# Mutating a nanobody against a DUF721 domain-containing protein

The target is a DUF721 domain-containing protein from the Bacteroidota/Chlorobiota group: MKTSSPKPFSSILETVIQNLGIGGKLKKAEAMDKWAEVVGEQIGRVTAPVRIEGETLVVHVTSSAWRNELVFLKKELITKVNNSVGQEIIKEIIFR

The starting nanobody, numbered sequentially along its chain: EVQLVESGGGLVEAGGSLRLSCVASGLTLSLSSIAWFRQVPGQEREFVSHIGLTADRIYYADSVKGRFTISRDNAKNAMYLQMNELKPDDTAVYYCAASRYVVISVRSPSEYDFWGQGTQVTVSS

Predicted complex (target, then binder):
Amino acid sequence: MKTSSPKPFSSILETVIQNLGIGGKLKKAEAMDKWAEVVGEQIGRVTAPVRIEGETLVVHVTSSAWRNELVFLKKELITKVNNSVGQEIIKEIIFR
Amino acid sequence: EVQLVESGGGLVEAGGSLRLSCVASGLTLSLSSIAWFRQVPGQEREFVSHIGLTADRIYYADSVKGRFTISRDNAKNAMYLQMNELKPDDTAVYYCAASRYVVISVRSPSEYDFWGQGTQVTVSS
């Protein structure tokens, strides 16, 4: 006979998996996938997102001249990235 | 479809003031790079001012610095250019321009994808 009271173990496990931040990892992956769309072709051709560590997005830049230019644009780029996924997932960008 | 519509131009005596408006549809100006350019017939478009996504990204042409102020009203999805101490040399068609992206070369017309039809400003002596 089915009892209605306790949650099944698989439901508790699913909740624990979600609480480990898998949803946050999905938003970070979405942001990196959308990078070129968000920054446009000019910036997109000279950059590639590498990873997000904590709240820092690491971006590879093809030349030091572009890296120096992009450093001055960090705040605007952070605004565009966070808007693209609907939440503030990054607070810093490192250009390498 | 993105549309930018300028208004507020007209005839004004030297030393006077005008306020230009640019209202956007199909584009969220608070997430856009926005600029004013002006053009005298027979000349290339001249950069006037730019406002970026953050407050530290506001620029002016030297010829208008101290007299013109660019601003944005996110609630109305509008951009403004307050023009004070107008001179006959300010006579031109003024264009609102925008880009969905962060603009690197703010003074270059080629960085902006969307343009209004322009509004005439005429400053008499």
């Amino acid at each position: 006979m089915k009892t209605s009271s306790p949650k099944p173990f698989s439901s508790i496990l699913e909740t624990v998996i979600q609480n480990l931040g898998i949803g946050g990892k999905l938003k970070k992956a979405e942001a990196m996938d959308k990078w070129a769309e968000v920054v446009g072709e000019q910036i997109g051709r000279v950059t590639a997102p590498v990873r997000i560590e904590g709240e820092t997005l690491v971006v590879h830049v093809t030349s030091s001249a572009w890296r120096n230019e992009l450093v001055f644009l960090k705040k605007e780029l952070i605004t565009k990235v966070n808007n693209s996924v609907g939440q503030e997932i990054i607070k810093e960008i490192i250009f390498r | 479809e993105v549309q930018l519509v300028e208004s507020g131009g007209g005839l004004v005596e030297a030393g006077g003031s005008l306020r230009l408006s640019c209202v956007a549809s199909g584009l969220t100006l608070s997430l856009s790079s926005i600029a004013w350019f002006r053009q005298v017939p027979g000349q290339e478009r001249e950069f006037v001012s730019h406002i970026g996504l953050t407050a530290d990204r506001i620029y002016y042409a030297d010829s208008v610095k101290g007299r013109f102020t660019i601003s944005r009203d996110n609630a109305k999805n509008a951009m403004y250019l307050q023009m004070n101490e107008l001179k006959p040399d300010d006579t031109a068609v003024y264009y609102c321009a925008a880009s969905r992206y962060v603009v690197i070369s703010v003074r270059s017309p080629s960085e902006y994808d969307f343009w209004g039809q322009g509004t005439q400003v005429t400053v008499s002596s």

All structures and binding effects described here are computed, not measured.

## Variant 1

Tyrosine goes in place of the binder's Val103, a CDR3 residue with no steady target contact. Once it is adopted, the binder is predicted to hold the target far more loosely. No reliable pose emerges, perhaps because the ring disturbs a loop whose neighbouring residues touch the target.

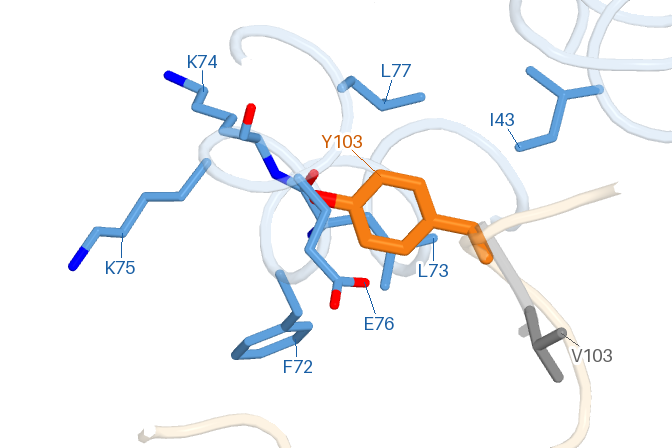
Tyrosine in place of Val103, overlaid on the earlier pose near target Ile43 and Phe72 to Leu77, with the old side chain gray, the new orange and the target blue. Each close-up shows one of several predicted models, with close polar atoms joined by dashes; the text follows the consensus of the predictions, so the two can differ.

## Variant 2

Next is phenylalanine in place of Leu53 in CDR2. The leucine lies against target Glu76, Thr79 and Lys80, with a backbone hydrogen bond to Glu76. Should this mutation be made, recognition is expected to deteriorate. The binder's placement becomes uncertain, suggesting that a rigid ring fits this helix surface poorly.

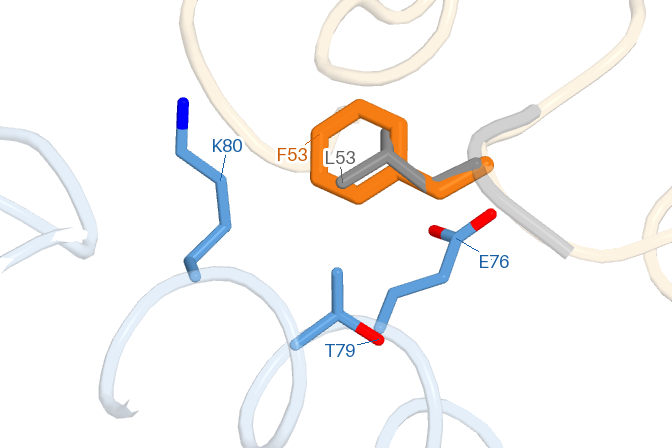
Phenylalanine in place of Leu53, with target Glu76, Thr79 and Lys80.

## Variant 3

Asparagine goes in place of Leu31 in CDR1, which touches target Asn83 and hydrogen-bonds to Lys80 through its backbone. The short version: likely much better binding, and this becomes the current lead. Asn31 keeps those contacts, settles against Lys80 and adds a hydrogen bond to Asn83. An amide probably suits these polar neighbours better than a hydrocarbon does.

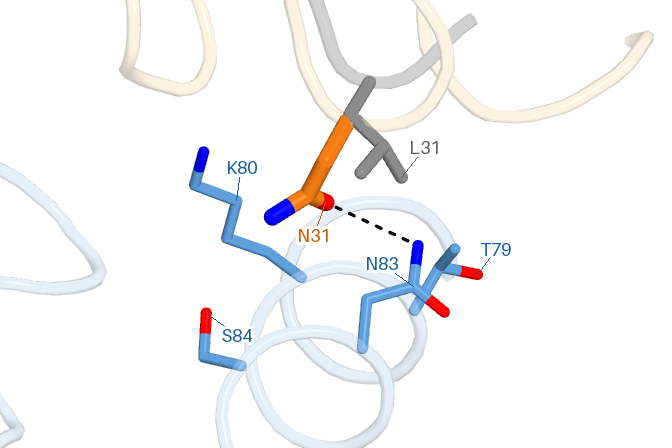
Asparagine in place of Leu31, with target Lys80 and Asn83.

## Variant 4

This variant has alanine in place of Asn31, the partner of target Lys80 and Asn83, and leucine in place of Gly52, which grazes target Glu76. In a word, the prediction is worse, and by a lot. There is no dependable pose to inspect. Losing the amide or crowding CDR2 could each be responsible.

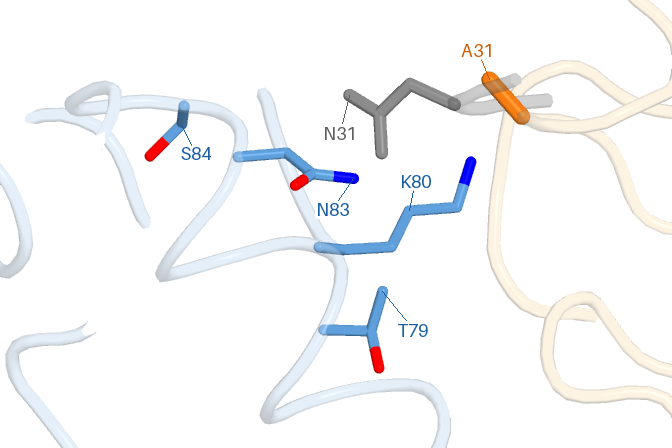
Alanine in place of Asn31, with target Lys80 and Asn83.

## Variant 5

CDR3 takes arginine in place of Ser105 and proline in place of Val106, neither of which steadily touches the target. With both adopted, the binder is predicted to bind more tightly, making this the current lead. Arg105 only brushes target Glu69, and Pro106 makes no lasting contact. Charge attraction or a stiffer loop might help, but the contacts explain little.

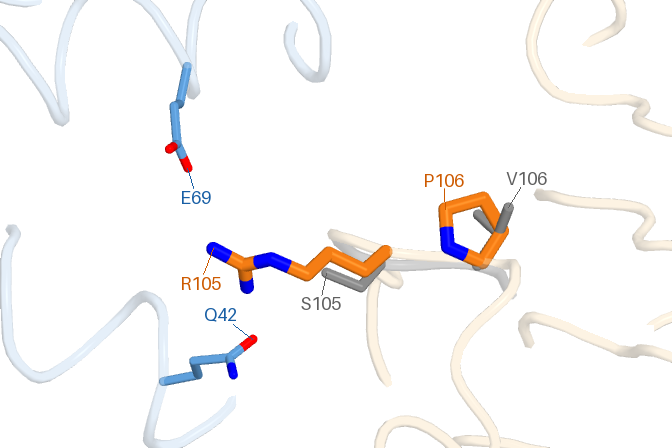
Arginine in place of Ser105 and proline in place of Val106, with target Gln42 and Glu69.

## Variant 6

Serine goes in place of Arg57 in CDR2, which forms a salt bridge with target Glu76, and threonine in place of Arg105, which brushes target Glu69. Should both be made, recognition is expected to decline. Ser57 and the binder's Thr54 hydrogen-bond to Glu76, and its Asp56 pairs with target Lys75, while Thr105 loses touch. These gains apparently cannot make up for removing two arginines near glutamates.

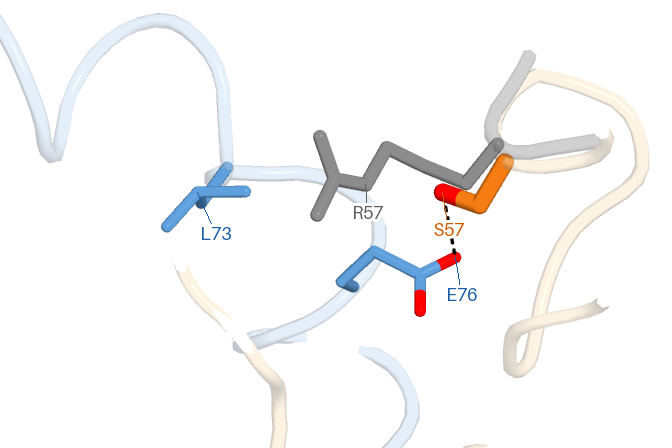
Serine in place of Arg57, with target Leu73 and Glu76.

## Variant 7

Here we have valine in place of Leu53, the residue against target Glu76, Thr79 and Lys80. The short version: likely worse binding. Valine keeps the same partners, but contacts shift elsewhere: the binder's Tyr101 and Val102 gain some, while its Asn31 and Ile104 lose some. The shorter side chain may seat the binder differently.

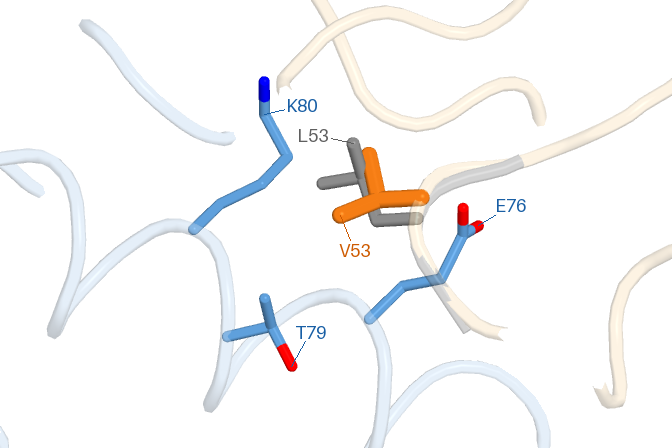
Valine in place of Leu53, with target Glu76, Thr79 and Lys80.

## Variant 8

CDR2 takes proline in place of Gly52 and leucine in place of Asp56, which lightly touch target Glu76 and Lys75 respectively. Summed up in a word, the forecast is worse, markedly so. Leu56 rests against Lys75 and the binder's Thr54 gains hydrogen bonds to Glu76, but its Leu53 and Arg57 no longer lean on that glutamate, and the salt bridge goes. The pair probably reshapes the loop.

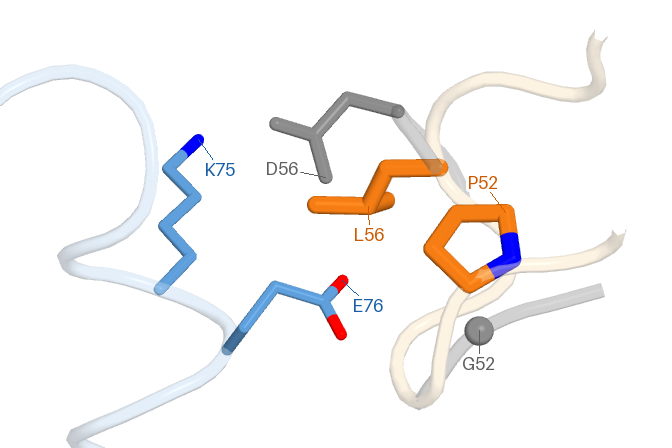
Proline in place of Gly52 and leucine in place of Asp56, with target Lys75 and Glu76.

## Variant 9

Valine goes in place of Gly52, beside target Glu76, and arginine in place of CDR3's Tyr101, which covers target Val39 and Gly40. Once both are adopted, modelled binding is far looser. Val52 presses on Glu76 and CDR2 finds new polar contacts, but the binder's Leu53 loses its backbone hydrogen bond. Arg101 reaches only Gly40. Either mutation could be costly.

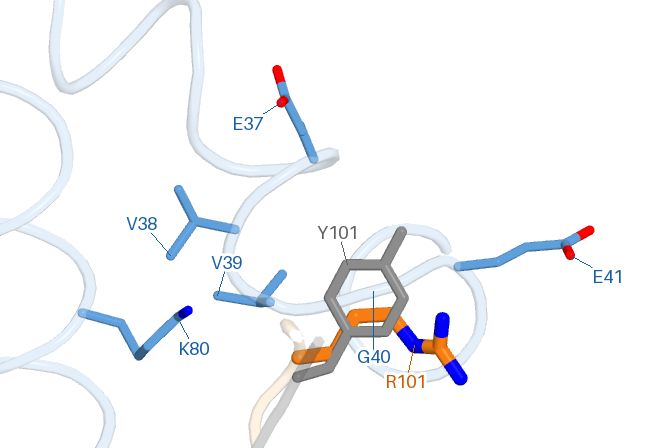
Arginine in place of Tyr101, with target Glu37 to Glu41 and Lys80.

## Variant 10

Now comes tryptophan in place of Leu53, which meets target Glu76, Thr79 and Lys80. Should it be made, recognition is predicted to deteriorate sharply, and no trustworthy pose is found. With phenylalanine and valine also falling short, the site seems to favor leucine's particular size and shape.

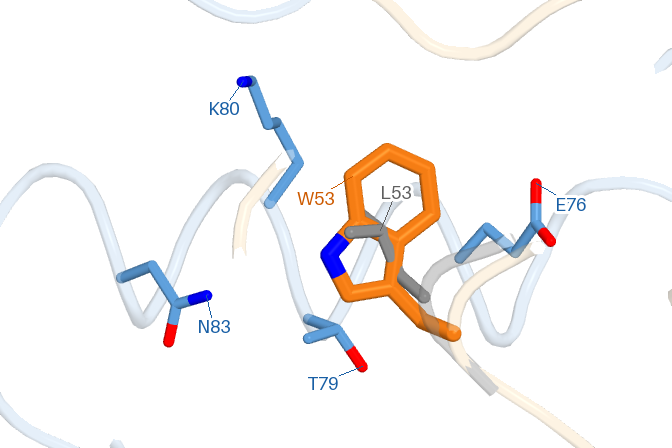
Tryptophan in place of Leu53, with target Glu76, Thr79, Lys80 and Asn83.

## Variant 11

This variant has leucine in place of Thr54, which lies against target Lys75 and Glu76, and serine in place of Arg57, Glu76's salt-bridge partner. The short version: likely much worse binding. Leu54 keeps both neighbours, and Ser57 offers Glu76 a hydrogen bond. Losing the charge pair while putting a greasy group beside charged residues is a plausible cause.

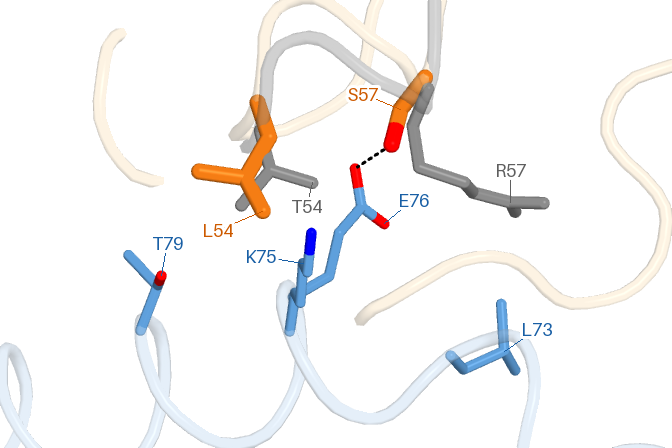
Leucine in place of Thr54 and serine in place of Arg57, with target Lys75 and Glu76.

## Variant 12

Serine goes in place of Thr54, next to target Lys75 and Glu76, and arginine in place of Tyr101, over target Val39 and Gly40. My one-word summary of the prediction is worse, by a wide margin. Ser54 hardly reaches its neighbours and Arg101 loses Val39, though the binder's Val102 picks up target Lys80. Thinner packing at either site may be to blame.

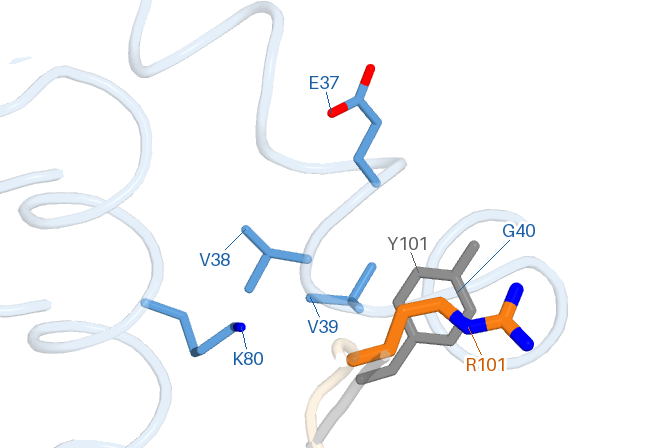
Arginine in place of Tyr101, with target Glu37 to Gly40 and Lys80.

## Variant 13

The only mutation is glutamate in place of Tyr101, over target Val39 and Gly40. Once it is adopted, the binder is expected to bind far more loosely. Glu101 touches only Gly40. A charge is probably unwelcome on this nonpolar patch, particularly a negative one near target Glu37 and Glu41.

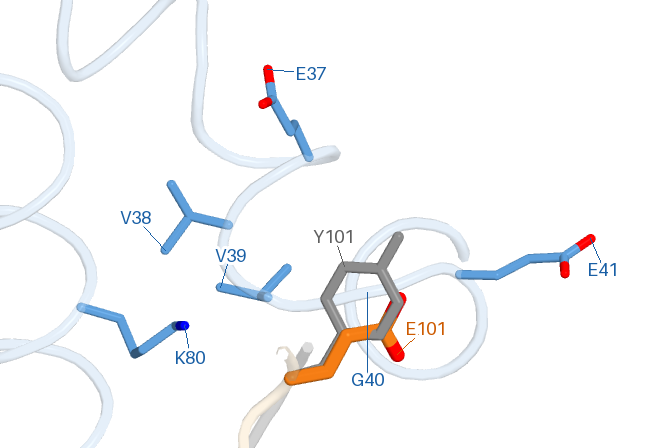
Glutamate in place of Tyr101, with target Glu37 to Glu41 and Lys80.

## Variant 14

CDR1 takes histidine in place of Ser30, which skims target Asn83, and serine in place of Asn31, which engages both Lys80 and Asn83. Should both be made, predicted recognition weakens. His30 stays peripheral, while Ser31 keeps the hydrogen bonds but loses the close packing. Serine may be too short, although the histidine could contribute.

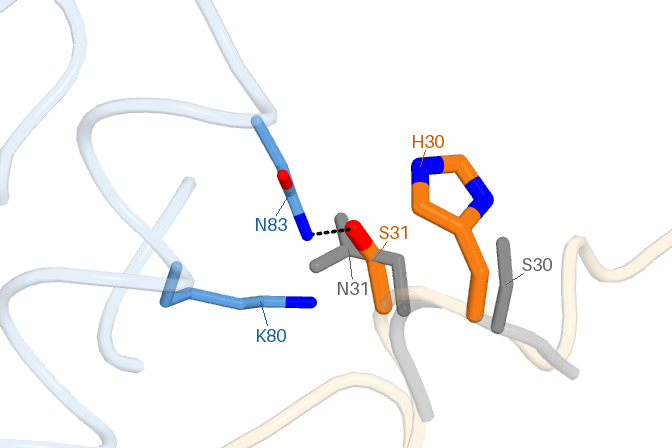
Histidine in place of Ser30 and serine in place of Asn31, with target Lys80 and Asn83.

## Variant 15

Phenylalanine goes in place of both Arg57, paired with target Glu76, and CDR3's Ile104, which contacts target Gln42, Ile43 and Trp66. The short version: likely worse binding. Phe57 lies against target Phe72, Leu73 and Glu76, while Phe104 trades Gln42 for Leu70 and Leu73. The extra hydrophobic contact and new polar bonds in CDR2 may not repay the lost salt bridge, or the ring at 104 may fit awkwardly.

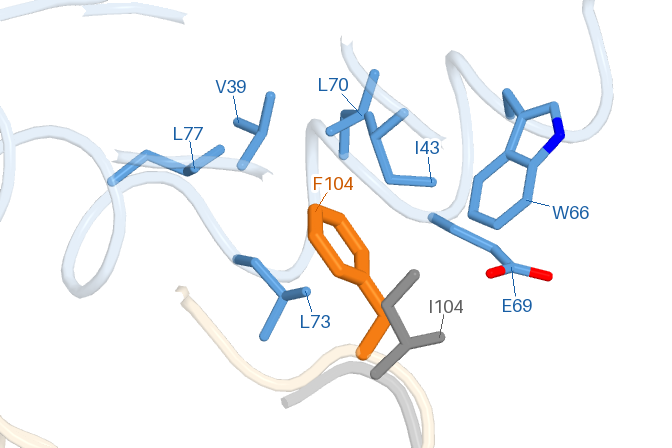
Phenylalanine in place of Ile104, with target Ile43, Trp66, Leu70 and Leu73.

## Variant 16

Next is threonine in place of Tyr101, which covers target Val39 and Gly40. In a word, the computed result is worse. Thr101 keeps both and adds Val38, and most other shifts are gains, so the contacts do not explain the drop. A small, polar side chain may shield the patch less well.

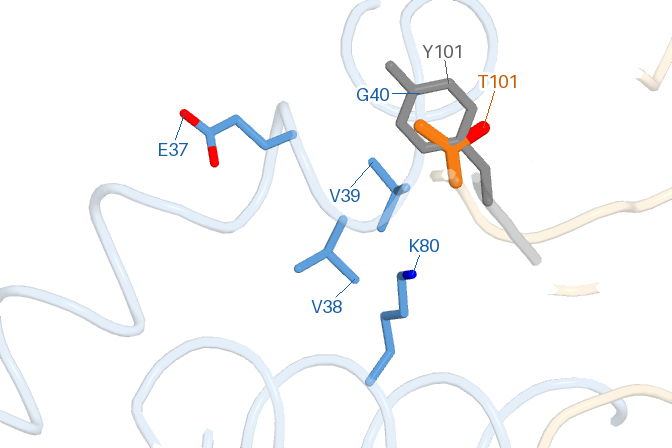
Threonine in place of Tyr101, with target Glu37 to Gly40 and Lys80.

## Variant 17

Aspartate goes in place of Ala55 in CDR2 and serine in place of Arg107 in CDR3, neither in steady contact with the target. Once both are adopted, the binder is predicted to bind more tightly, and this becomes the current lead. The new residues make no stable contact either. The effect may be indirect, through loop shape or a more negative overall charge.

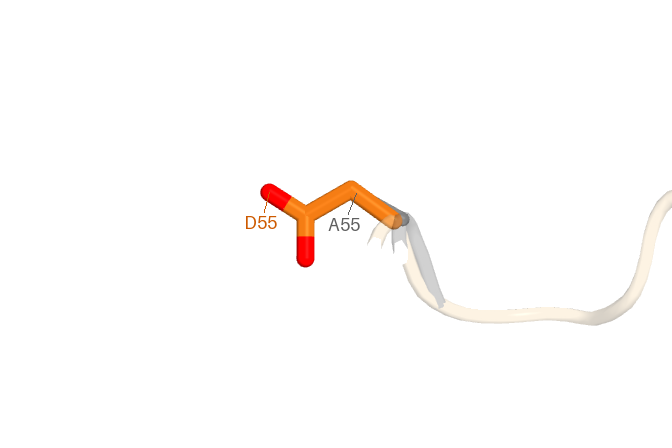
Aspartate in place of Ala55, with no target residue near enough to draw.

## Variant 18

CDR3 takes phenylalanine in place of Tyr101, which in the current lead touches target Val38, Val39 and Gly40, and aspartate in place of Glu111, which grazes target Gln42. Should both be made, recognition is expected to continue about as before, so the lead stands. Both keep their contacts, suggesting that the tyrosine hydroxyl is dispensable.

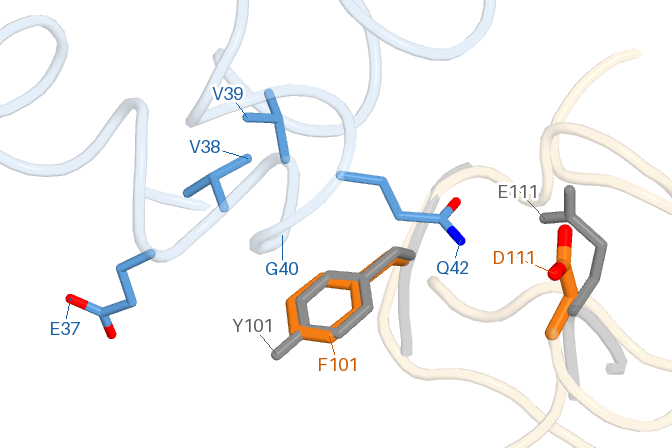
Phenylalanine in place of Tyr101 and aspartate in place of Glu111, with target Val38 to Gly40 and Gln42.

## Variant 19

Leucine goes in place of Tyr101, over target Val38, Val39 and Gly40. The short version: likely little change, and tyrosine stays. Leu101 touches only Gly40, just as glutamate does, yet is tolerated. Hydrophobic bulk therefore seems to matter more here than the exact contacts.

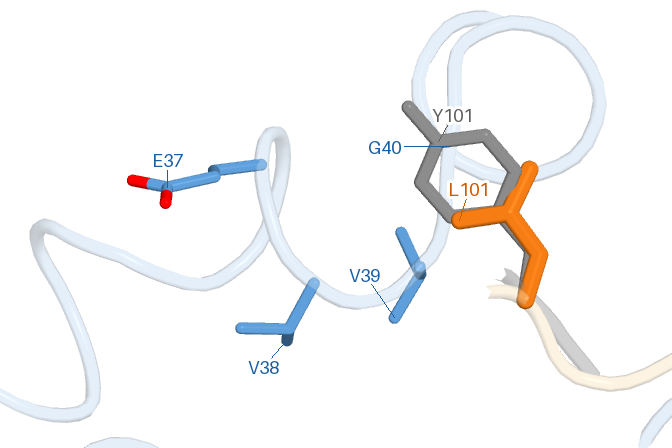
Leucine in place of Tyr101, with target Glu37 to Gly40.

## What the target wants

The best design is variant 17, carrying Asn31, Asp55, Arg105, Pro106 and Ser107. It has a confidently modelled interface and is predicted to bind far better than the starting nanobody.

Its sequence: EVQLVESGGGLVEAGGSLRLSCVASGLTLSNSSIAWFRQVPGQEREFVSHIGLTDDRIYYADSVKGRFTISRDNAKNAMYLQMNELKPDDTAVYYCAASRYVVIRPSSPSEYDFWGQGTQVTVSS

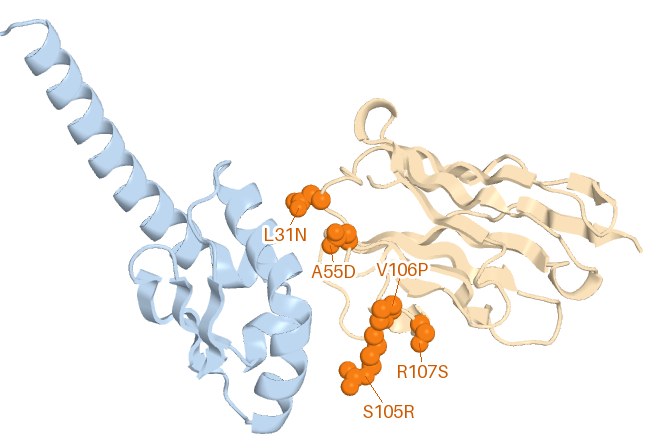
The final complex, with the target pale blue, the binder pale orange and the mutated side chains as orange spheres.

Along the target helix from Leu73 to Asn83, the predictions favor asparagine at binder position 31, where it both packs and hydrogen-bonds, and leucine at 53 over valine or an aromatic ring. They also favor keeping Gly52, Thr54 and the Arg57 salt bridge to target Glu76, though these are only ever changed alongside other residues.

In CDR3, the binder's Arg100 hydrogen-bonds through its backbone to target Lys80, and its Val102 meets Leu73, Glu76 and Leu77; neither is varied. Its Ile104 rests against target Gln42 and Trp66. At 101, facing target Val38 to Gly40, the predictions favor a sizeable hydrophobic side chain such as tyrosine, phenylalanine or leucine. Arg105 with Pro106, and Asp55 with Ser107, are favored as pairs despite little direct contact.

The changes to avoid, by these predictions, are a charge or a small polar residue at 101, tyrosine at 103, rings at 53, and probably anything that crowds position 52 or gives up the salt bridge to Glu76.